The starting design is an antibody Fv modelled against a Bacteroidales protein containing a polymerase beta nucleotidyltransferase domain (the sequence shown may be just one domain). All binding effects and structures described here come from calculation, not experiment.

Target sequence: MYGLSDTVITDICSVFRSFPNIDKVLIFGSRAKGTYSEGSDIDLAAVGENITFNQLMDINIQIEDLGLLYKVDVVDYNKNVGTPIGEHIDRVGLLFYEKQ

Starting design: VH: QVQLVESGAEVKKPGSSVKVSCKASGGTLDSGVISWVRQAPGRGLEWMGRFVPKFEIANYAQNFPGRVTITADKSTSTVYMELRSLTSDDTAVYYCARTELETNEQVWGQGTMVTVSS VL: AIRMTQSPSTLSASVGDRVTITCRASQTVNKNLAWYQQKPGKAPKLLIYDASKLQSGVPSRFSGSGSGTEFTLTISSLQPDDFATYYCQQTLGGDDFTFGQGTRLEIK

Co-folded model of the target and the binder:
Amino acid sequence: MYGLSDTVITDICSVFRSFPNIDKVLIFGSRAKGTYSEGSDIDLAAVGENITFNQLMDINIQIEDLGLLYKVDVVDYNKNVGTPIGEHIDRVGLLFYEKQ
Amino acid sequence: QVQLVESGAEVKKPGSSVKVSCKASGGTLDSGVISWVRQAPGRGLEWMGRFVPKFEIANYAQNFPGRVTITADKSTSTVYMELRSLTSDDTAVYYCARTELETNEQVWGQGTMVTVSS
Amino acid sequence: AIRMTQSPSTLSASVGDRVTITCRASQTVNKNLAWYQQKPGKAPKLLIYDASKLQSGVPSRFSGSGSGTEFTLTISSLQPDDFATYYCQQTLGGDDFTFGQGTRLEIK
């Protein structure tokens, strides 16, 4: 899915599961559009209340600690609403993670 | 090509709630973003919030803390805006607007007049 | 929320004039700025998005420019259909999408 193995997806989702204020994560960019190559970045938008800069950095660090072969970029969805990146996320984005 | 039809005018008492509907025809809700904008008589435009039906994500203006809820019924292609705890300052025309995600085409409802009087 | 201030509040002009309306943001909104036209009793109409991109179906005499905190809407040769109220709106994420207070463009 998205050109990623189930293990990669599961590992990334486990990081988000540890942050109860994150309700959803959307995947966007080339992997959402289906235009990716094998080395393409994983572009994610976290949707949640009161995501702080420190929390976002902590999420990025925990994902880096997974040792994946991909660059993973995680942005705050709500801070990008109405910008060109936010419009791209709305247009091409797909649900990657949803809190149960 | 998408058309938006809003519900009819309402007269409300202070402290009550109003729920305005915005029915879309000519497309799915999931291909666009719905915005709600109001305008008090003789005044400027005021953004109230937005809703992305595809993801069911809403964002609300901070001027309406806890008072606005935007929801949708995809089976009827209808979006709802509920404004609670009304005061006379909420007397306005309430517009819905839809922006198509792929084309940026934008259409507006005709506006719903809500009058809040004691 | 980011405050948007338009100037002038009212502008009188004649058909054929070049008119300019200015919008100032209280903090940077980059290029996340739209312009709307509204006639009495009608819903607003989007003219310009992303500061300078002309919406489909809008006459080319309309143009937008600016970035950051200062933006302009220009009508190169005013037509009778252009007498209306104009609003800017910032759409920077993480905040409300605030409108300016409006500029009423009147016939001289």

Numbering runs sequentially along each chain, not by an antibody scheme. In heavy-chain CDR-H2, Arg50 and Lys54 reach target Asp90, Phe55 and Ile57 rest on a largely hydrophobic patch of strand residues, and Asn59 hydrogen-bonds to target Asn78. CDR-H3 leans on the target helix carrying Asp90 and Arg91. Light-chain CDR-L3 runs along target Asn78 to Gly82, while light-chain Asp50 sits near the like-charged target Glu87. Each round edits the parent sequence, meaning the best design so far.

## Round 1: heavy-chain 50 and 57

The edits are heavy-chain Arg50→Trp/Ile57→Glu. Arg50 forms a salt bridge with target Asp90, hydrogen-bonds to Tyr77 and lies against Val81, while Ile57 covers target Val47 and Tyr77.

Predicted binding is sharply reduced, and no reliable pose emerges. Losing the salt bridge or putting a charge on a greasy patch could each be responsible.

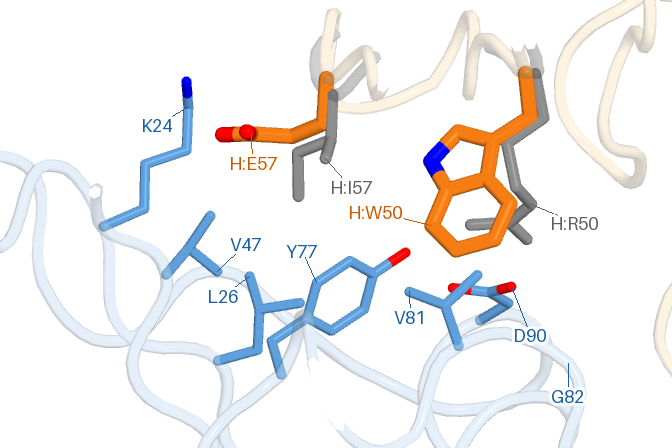
Heavy-chain Arg50→Trp/Ile57→Glu overlaid on the parent pose, with old side chains gray, new ones orange and target residues, including Val47, Tyr77 and Asp90, blue. Each close-up shows one of several predicted models, with close polar atoms joined by dashes; a bond that most other predictions lack is treated as absent in the text.

## Round 2: heavy-chain 57 and light-chain 94

Heavy-chain Ile57→Tyr/light-chain Gly94→Thr alters the residue on target Val47 and Tyr77, plus a glycine whose backbone hydrogen-bonds to that of target Asn78.

The pair is strongly disfavored by the calculation, which cannot place it with confidence. Tyrosine may be too large, or threonine may restrict a backbone shape that glycine allows.

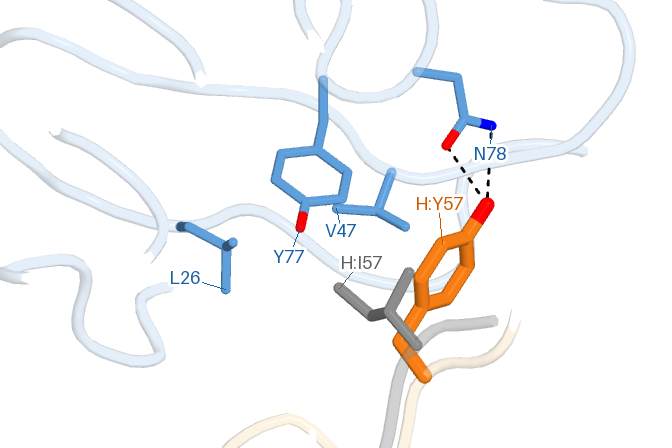
Heavy-chain Ile57→Tyr near target Val47 and Tyr77.

## Round 3: heavy-chain 55

Heavy-chain Phe55→Trp enlarges the ring that sits on target Leu26, Gly93 and Leu94.

The variant underperforms in silico. Tryptophan keeps Leu26 and Gly93 and reaches Ile89 and Asp90, but leaves Leu94, suggesting that the larger ring seats less well.

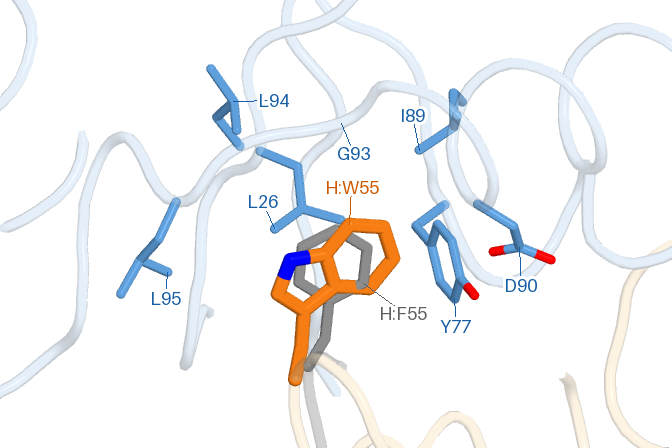
Heavy-chain Phe55→Trp among target Leu26, Ile89, Gly93 and Leu94.

## Round 4: heavy-chain 52

Heavy-chain Val52→Phe replaces a small CDR-H2 residue that only grazes target Tyr77 and Asp90.

This is predicted to impair binding severely, and the pose becomes uncertain. There is probably too little room for a ring.

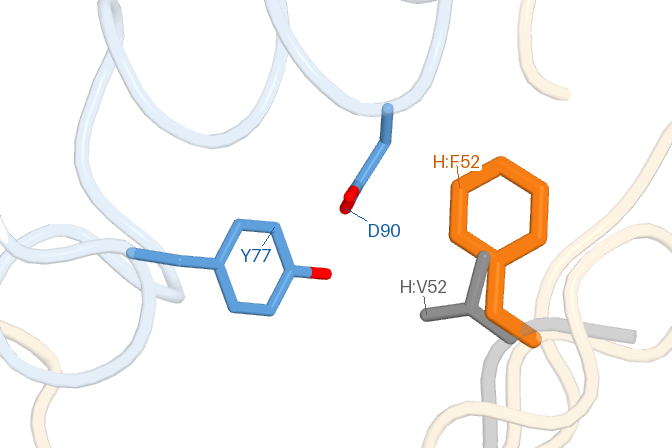
Heavy-chain Val52→Phe overlaid on the parent pose by target Tyr77 and Asp90.

## Round 5: heavy-chain 52

Heavy-chain Val52→Arg puts a positive charge in place of that same light contact with target Tyr77 and Asp90.

The variant is predicted to bind more weakly. Arginine packs against Asp90, forms a salt bridge with it and hydrogen-bonds to its backbone. However, heavy-chain Lys54 trades its backbone partners, target Asp90 and Arg91, for Gly93, so the longer side chain seems to displace a useful neighbor.

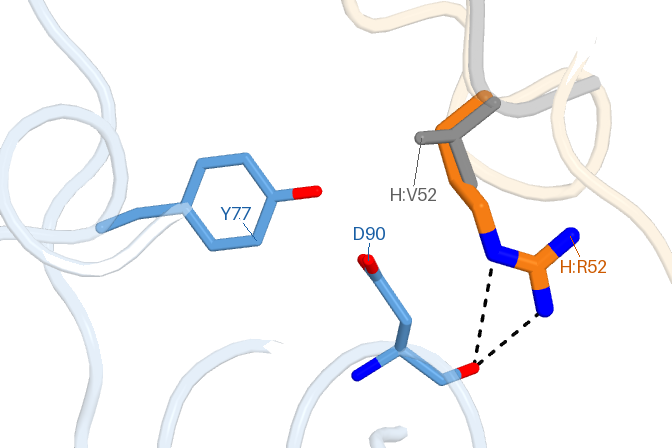
Heavy-chain Val52→Arg beside target Tyr77 and Asp90.

## Round 6: heavy-chain 54

Heavy-chain Lys54→Asp reverses the charge of the residue that hydrogen-bonds to the backbone of target Asp90 and Arg91.

Predicted binding is reduced. Aspartate finds no lasting partner, and heavy-chain Phe55 leaves target Leu94, although the backbones of Phe55 and Glu56 now bond to target Lys24. Lysine likely suits the exposed carbonyls at this helix end, to which aspartate cannot donate hydrogen bonds.

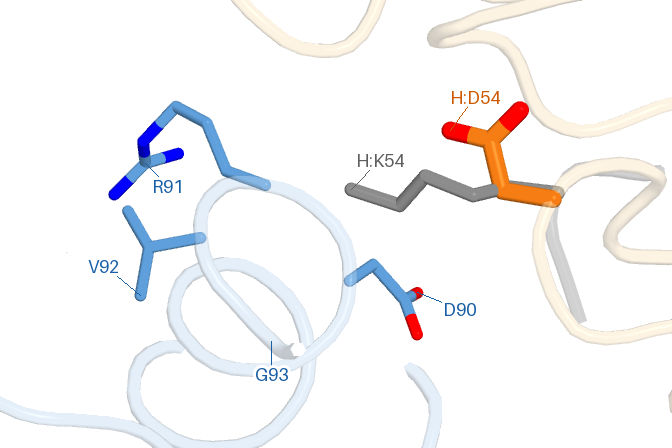
Heavy-chain Lys54→Asp near target Asp90 and Arg91.

## Round 7: light-chain 91

Light-chain Thr91→Tyr changes a CDR-L3 residue that brushes target Val81, Gly82 and Thr83.

Predicted binding is essentially unchanged, so the parent sequence stays. Tyrosine only skims Val81 and Gly82, and light-chain Phe97 loses Gly82. The ring appears to be tolerated without adding anything.

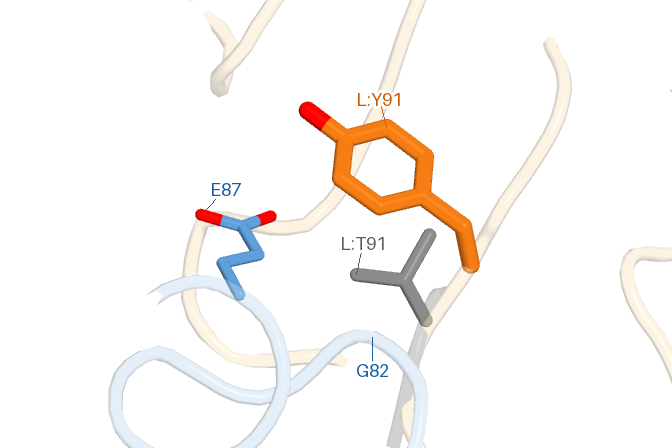
Light-chain Thr91→Tyr with target Gly82 and Glu87.

## Round 8: heavy-chain 55 and light-chain 32

Heavy-chain Phe55→Leu/light-chain Asn32→Ala trims the ring on target Leu26, Gly93 and Leu94, along with a CDR-L1 residue at the edge of target Gly82, Thr83 and Pro84.

The pair underperforms badly in silico and yields no dependable pose. Leucine may cover the patch less well than a flat ring, but the asparagine could matter too.

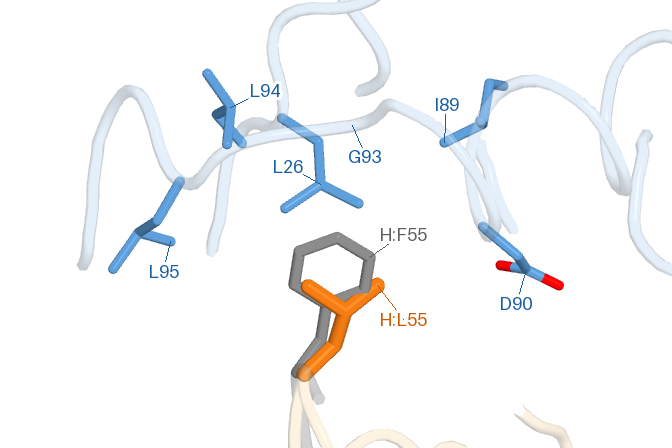
Heavy-chain Phe55→Leu overlaid on the parent pose near target Leu26, Gly93 and Leu94.

## Round 9: heavy-chain 52

Heavy-chain Val52→Ile adds a single carbon to the side chain bordering target Tyr77 and Asp90.

The calculation disfavors it, even though isoleucine now packs against Asp90. Phenylalanine, arginine and isoleucine all exceed valine in size, which points to a cramped site.

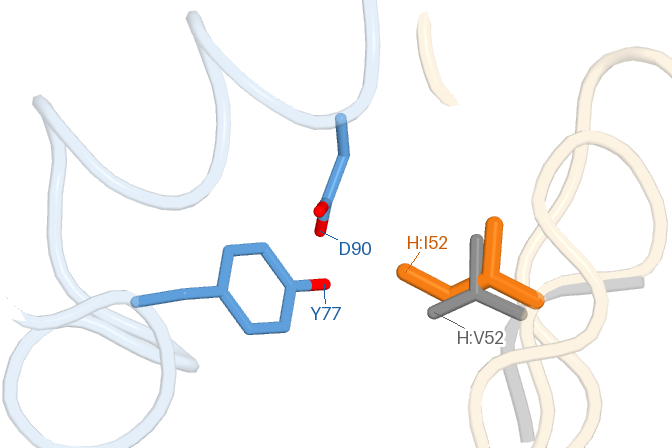
Heavy-chain Val52→Ile next to target Tyr77 and Asp90.

## Round 10: light-chain 92 and 97

Light-chain Leu92→Val/Phe97→Leu shrinks two CDR-L3 residues. Leu92 has only marginal contact with target Val81 and Thr83, whereas Phe97 lies against Val81 and Gly82.

Predicted binding is greatly reduced, with no trustworthy pose. The lost ring is the likelier cause, given its closer contact, though neither edit is tested alone.

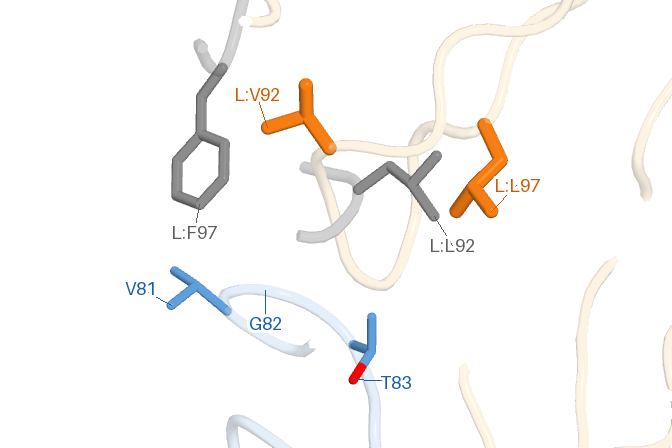
Light-chain Leu92→Val/Phe97→Leu by target Val81, Gly82 and Thr83.

## Round 11: heavy-chain 101 and 102

Heavy-chain Leu101→Ile/Glu102→Asp makes conservative swaps in CDR-H3, where Leu101 rests on target Asp90 and Arg91, and Glu102 on Arg91.

Together they are predicted to impair binding. Both positions keep their partners. Elsewhere, light-chain Phe97 loses target Gly82, light-chain Asp50 moves away from target Glu87, and the heavy-chain Glu56 backbone bonds to target Lys24. These mixed changes do not clearly explain the result.

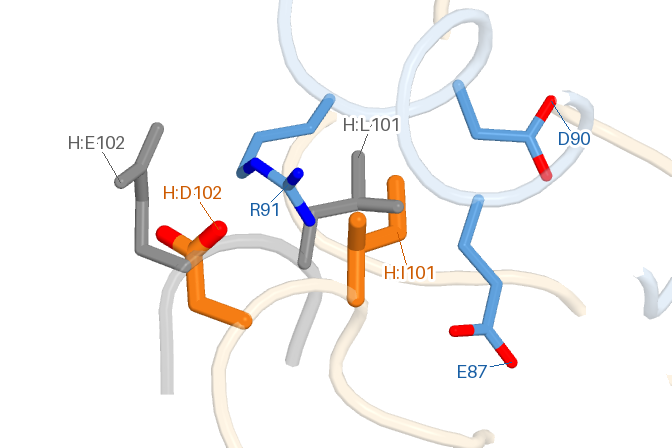
Heavy-chain Leu101→Ile/Glu102→Asp against target Asp90 and Arg91.

## Round 12: heavy-chain 32 and light-chain 92

In heavy-chain Gly32→Ala/light-chain Leu92→Gln, the CDR-H1 glycine has no persistent target contact, and the leucine grazes target Val81 and Thr83.

This variant outperforms the parent sequence in silico, and both edits are carried forward. Alanine still makes no lasting contact and glutamine merely brushes Val81, so their contacts offer no explanation. An indirect effect on loop shape is possible.

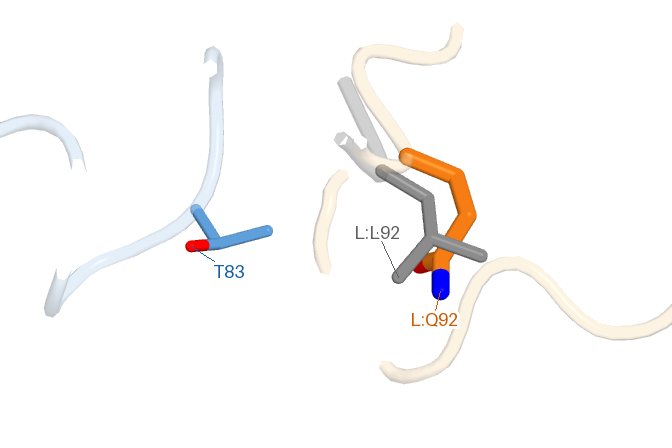
Light-chain Leu92→Gln near target Thr83.

## Round 13: heavy-chain 105 and light-chain 91

Heavy-chain Glu105→Lys/light-chain Thr91→Lys introduces two positive charges. Glu105, in CDR-H3, has no stable target partner. In the current parent sequence, Thr91 lies against target Gly82 and hydrogen-bonds to its backbone.

Predicted binding is improved, and the pair is kept. Lys91 still rests on Gly82 and exchanges the hydrogen bond for a salt bridge with target Glu87, plausibly offsetting repulsion from light-chain Asp50. Lys105 makes no steady contact but could help through overall charge, so the credit cannot be divided.

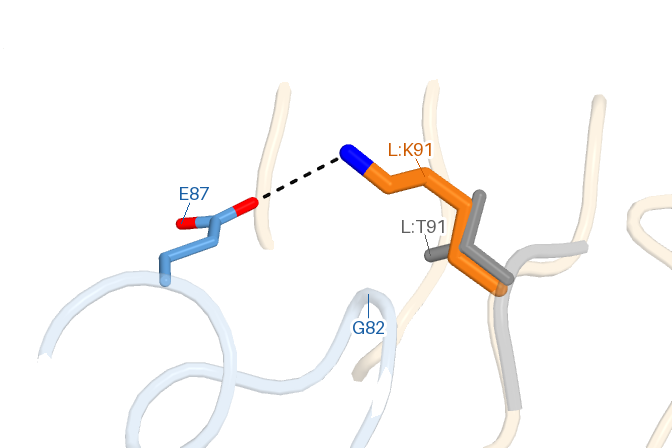
Light-chain Thr91→Lys with target Gly82 and Glu87.

## Round 14: heavy-chain 57

Heavy-chain Ile57→Val shortens a side chain that now touches target Lys24 as well as Val47 and Tyr77.

The calculation finds little difference, and isoleucine stays. Valine gives up Lys24 but keeps Val47 and Tyr77, which appear to be the contacts that matter.

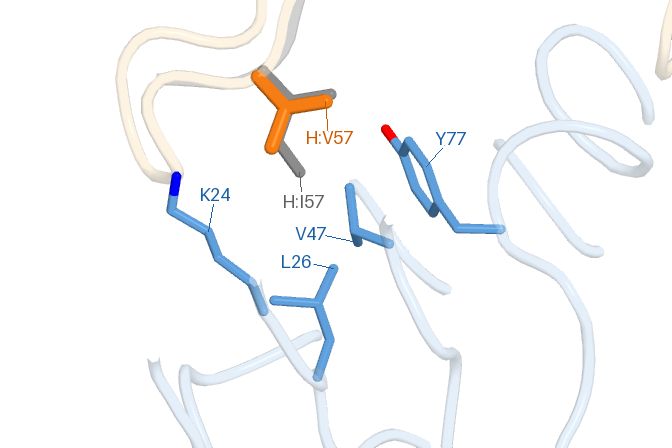
Heavy-chain Ile57→Val near target Lys24, Val47 and Tyr77.

## Round 15: light-chain 93

Light-chain Gly93→Arg adds a long side chain where CDR-L3 skims target Asn78 to Val81 and Thr83.

The variant is predicted to bind far more weakly. The pose shifts, leaving arginine only faintly in contact with Val81. Light-chain Lys91 loses target Gly82 and Glu87, and light-chain Asn32 loses its packing on target Thr83. Glycine probably permits a close approach that arginine prevents.

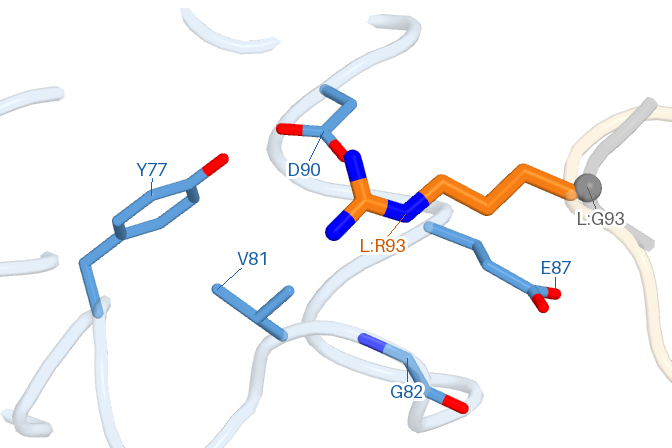
Light-chain Gly93→Arg, with the old binder overlaid on the new pose, near target Val81, Gly82 and Glu87.

## Round 16: heavy-chain 50 and light-chain 92

Heavy-chain Arg50→Tyr/light-chain Gln92→Phe installs two aromatic rings. Arg50 engages target Tyr77, Val81 and Asp90, while Gln92 just reaches Val81.

The calculation strongly disfavors the pair and finds no convincing pose. As in round 1, the Arg50 salt bridge is removed, making it a likely cause, although a second edit is present both times.

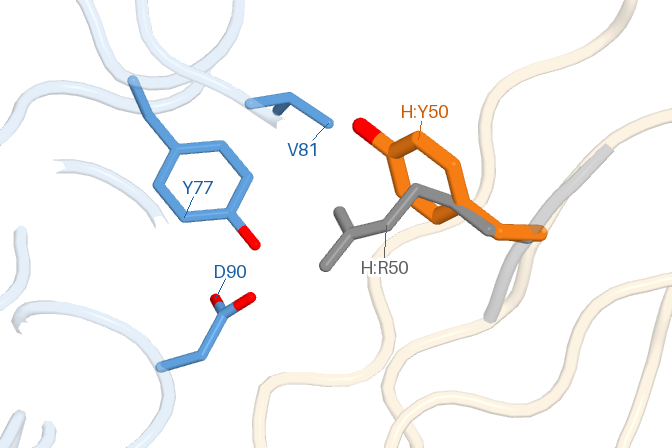
Heavy-chain Arg50→Tyr overlaid on the parent pose by target Tyr77, Val81 and Asp90.

## Round 17: heavy-chain 104

Heavy-chain Asn104→Lys changes a CDR-H3 residue with no consistent target contact.

It is predicted to bind more tightly and becomes the parent sequence. Lys104 forms a salt bridge with target Glu87, joining light-chain Lys91. Since this edit is made alone, the gain is its own, most likely because lysine has the reach and charge that asparagine lacks.

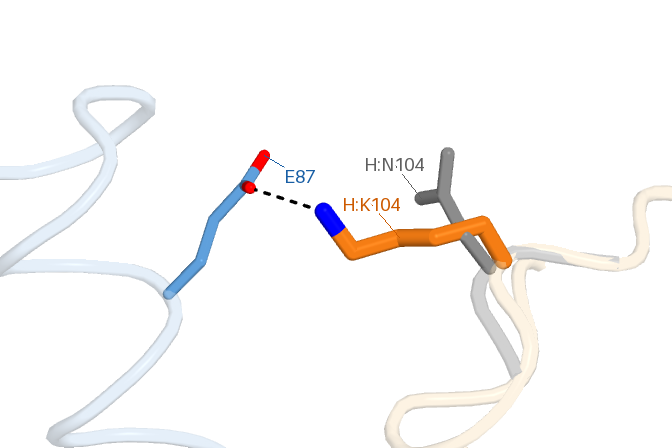
Heavy-chain Asn104→Lys beside target Glu87.

## Round 18: heavy-chain 55

Heavy-chain Phe55→Tyr adds a hydroxyl to the ring, which now contacts target Leu26, Asp90, Gly93 and Leu94.

Predicted binding is greatly reduced. Tyrosine keeps that packing and adds hydrogen bonds to the backbone of target Ile89, Asp90 and Gly93, so the contacts alone do not account for the loss. Burying the hydroxyl may cost more than those bonds return, in a pocket that seems sized for phenylalanine.

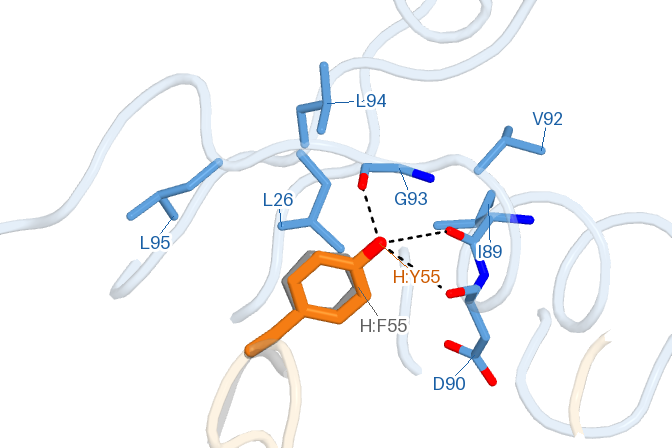
Heavy-chain Phe55→Tyr among target Leu26, Ile89, Asp90, Gly93 and Leu94.

## The resulting design

The best design comes from round 17 and carries heavy-chain Gly32→Ala/Asn104→Lys/Glu105→Lys and light-chain Thr91→Lys/Leu92→Gln. It far outperforms the starting design in silico, with a confidently modelled interface.

Final design: VH: QVQLVESGAEVKKPGSSVKVSCKASGGTLDSAVISWVRQAPGRGLEWMGRFVPKFEIANYAQNFPGRVTITADKSTSTVYMELRSLTSDDTAVYYCARTELETKKQVWGQGTMVTVSS VL: AIRMTQSPSTLSASVGDRVTITCRASQTVNKNLAWYQQKPGKAPKLLIYDASKLQSGVPSRFSGSGSGTEFTLTISSLQPDDFATYYCQQKQGGDDFTFGQGTRLEIK

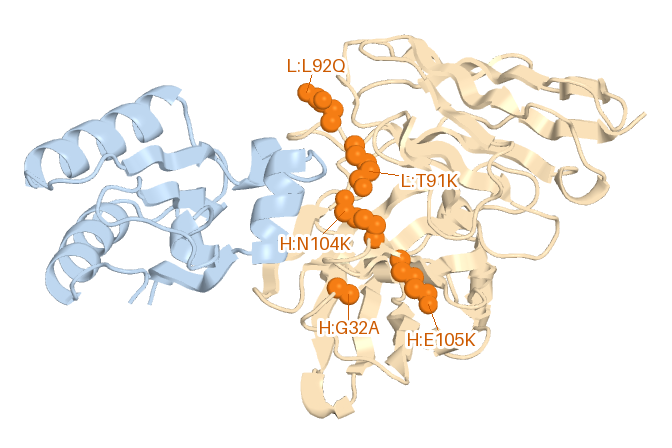
The final complex, with the target pale blue, the binder pale orange and side chains that differ from the start as orange spheres.

## What this target wants

The predictions favor positive charge facing the target's acidic helix: heavy-chain Lys104 and light-chain Lys91 at Glu87, heavy-chain Arg50 at Asp90, and heavy-chain Lys54 at the backbone of Asp90 and Arg91. The hydrophobic patch prefers phenylalanine at heavy-chain 55, on target Leu26, Gly93 and Leu94, and isoleucine or valine at heavy-chain 57, on target Val47 and Tyr77.

The calculations also favor keeping light-chain Gly93 beside the target's Asn78 to Thr83 stretch. Light-chain Gly94 and Phe97 and heavy-chain Leu101 and Glu102 look worth retaining, though they are only edited in pairs.

The edits to avoid, by prediction, are enlarging heavy-chain Val52, making heavy-chain 54 acidic, and adding bulk or a hydroxyl to heavy-chain Phe55. At these tightly fitted positions, extra modelled contacts do not bring better predicted binding.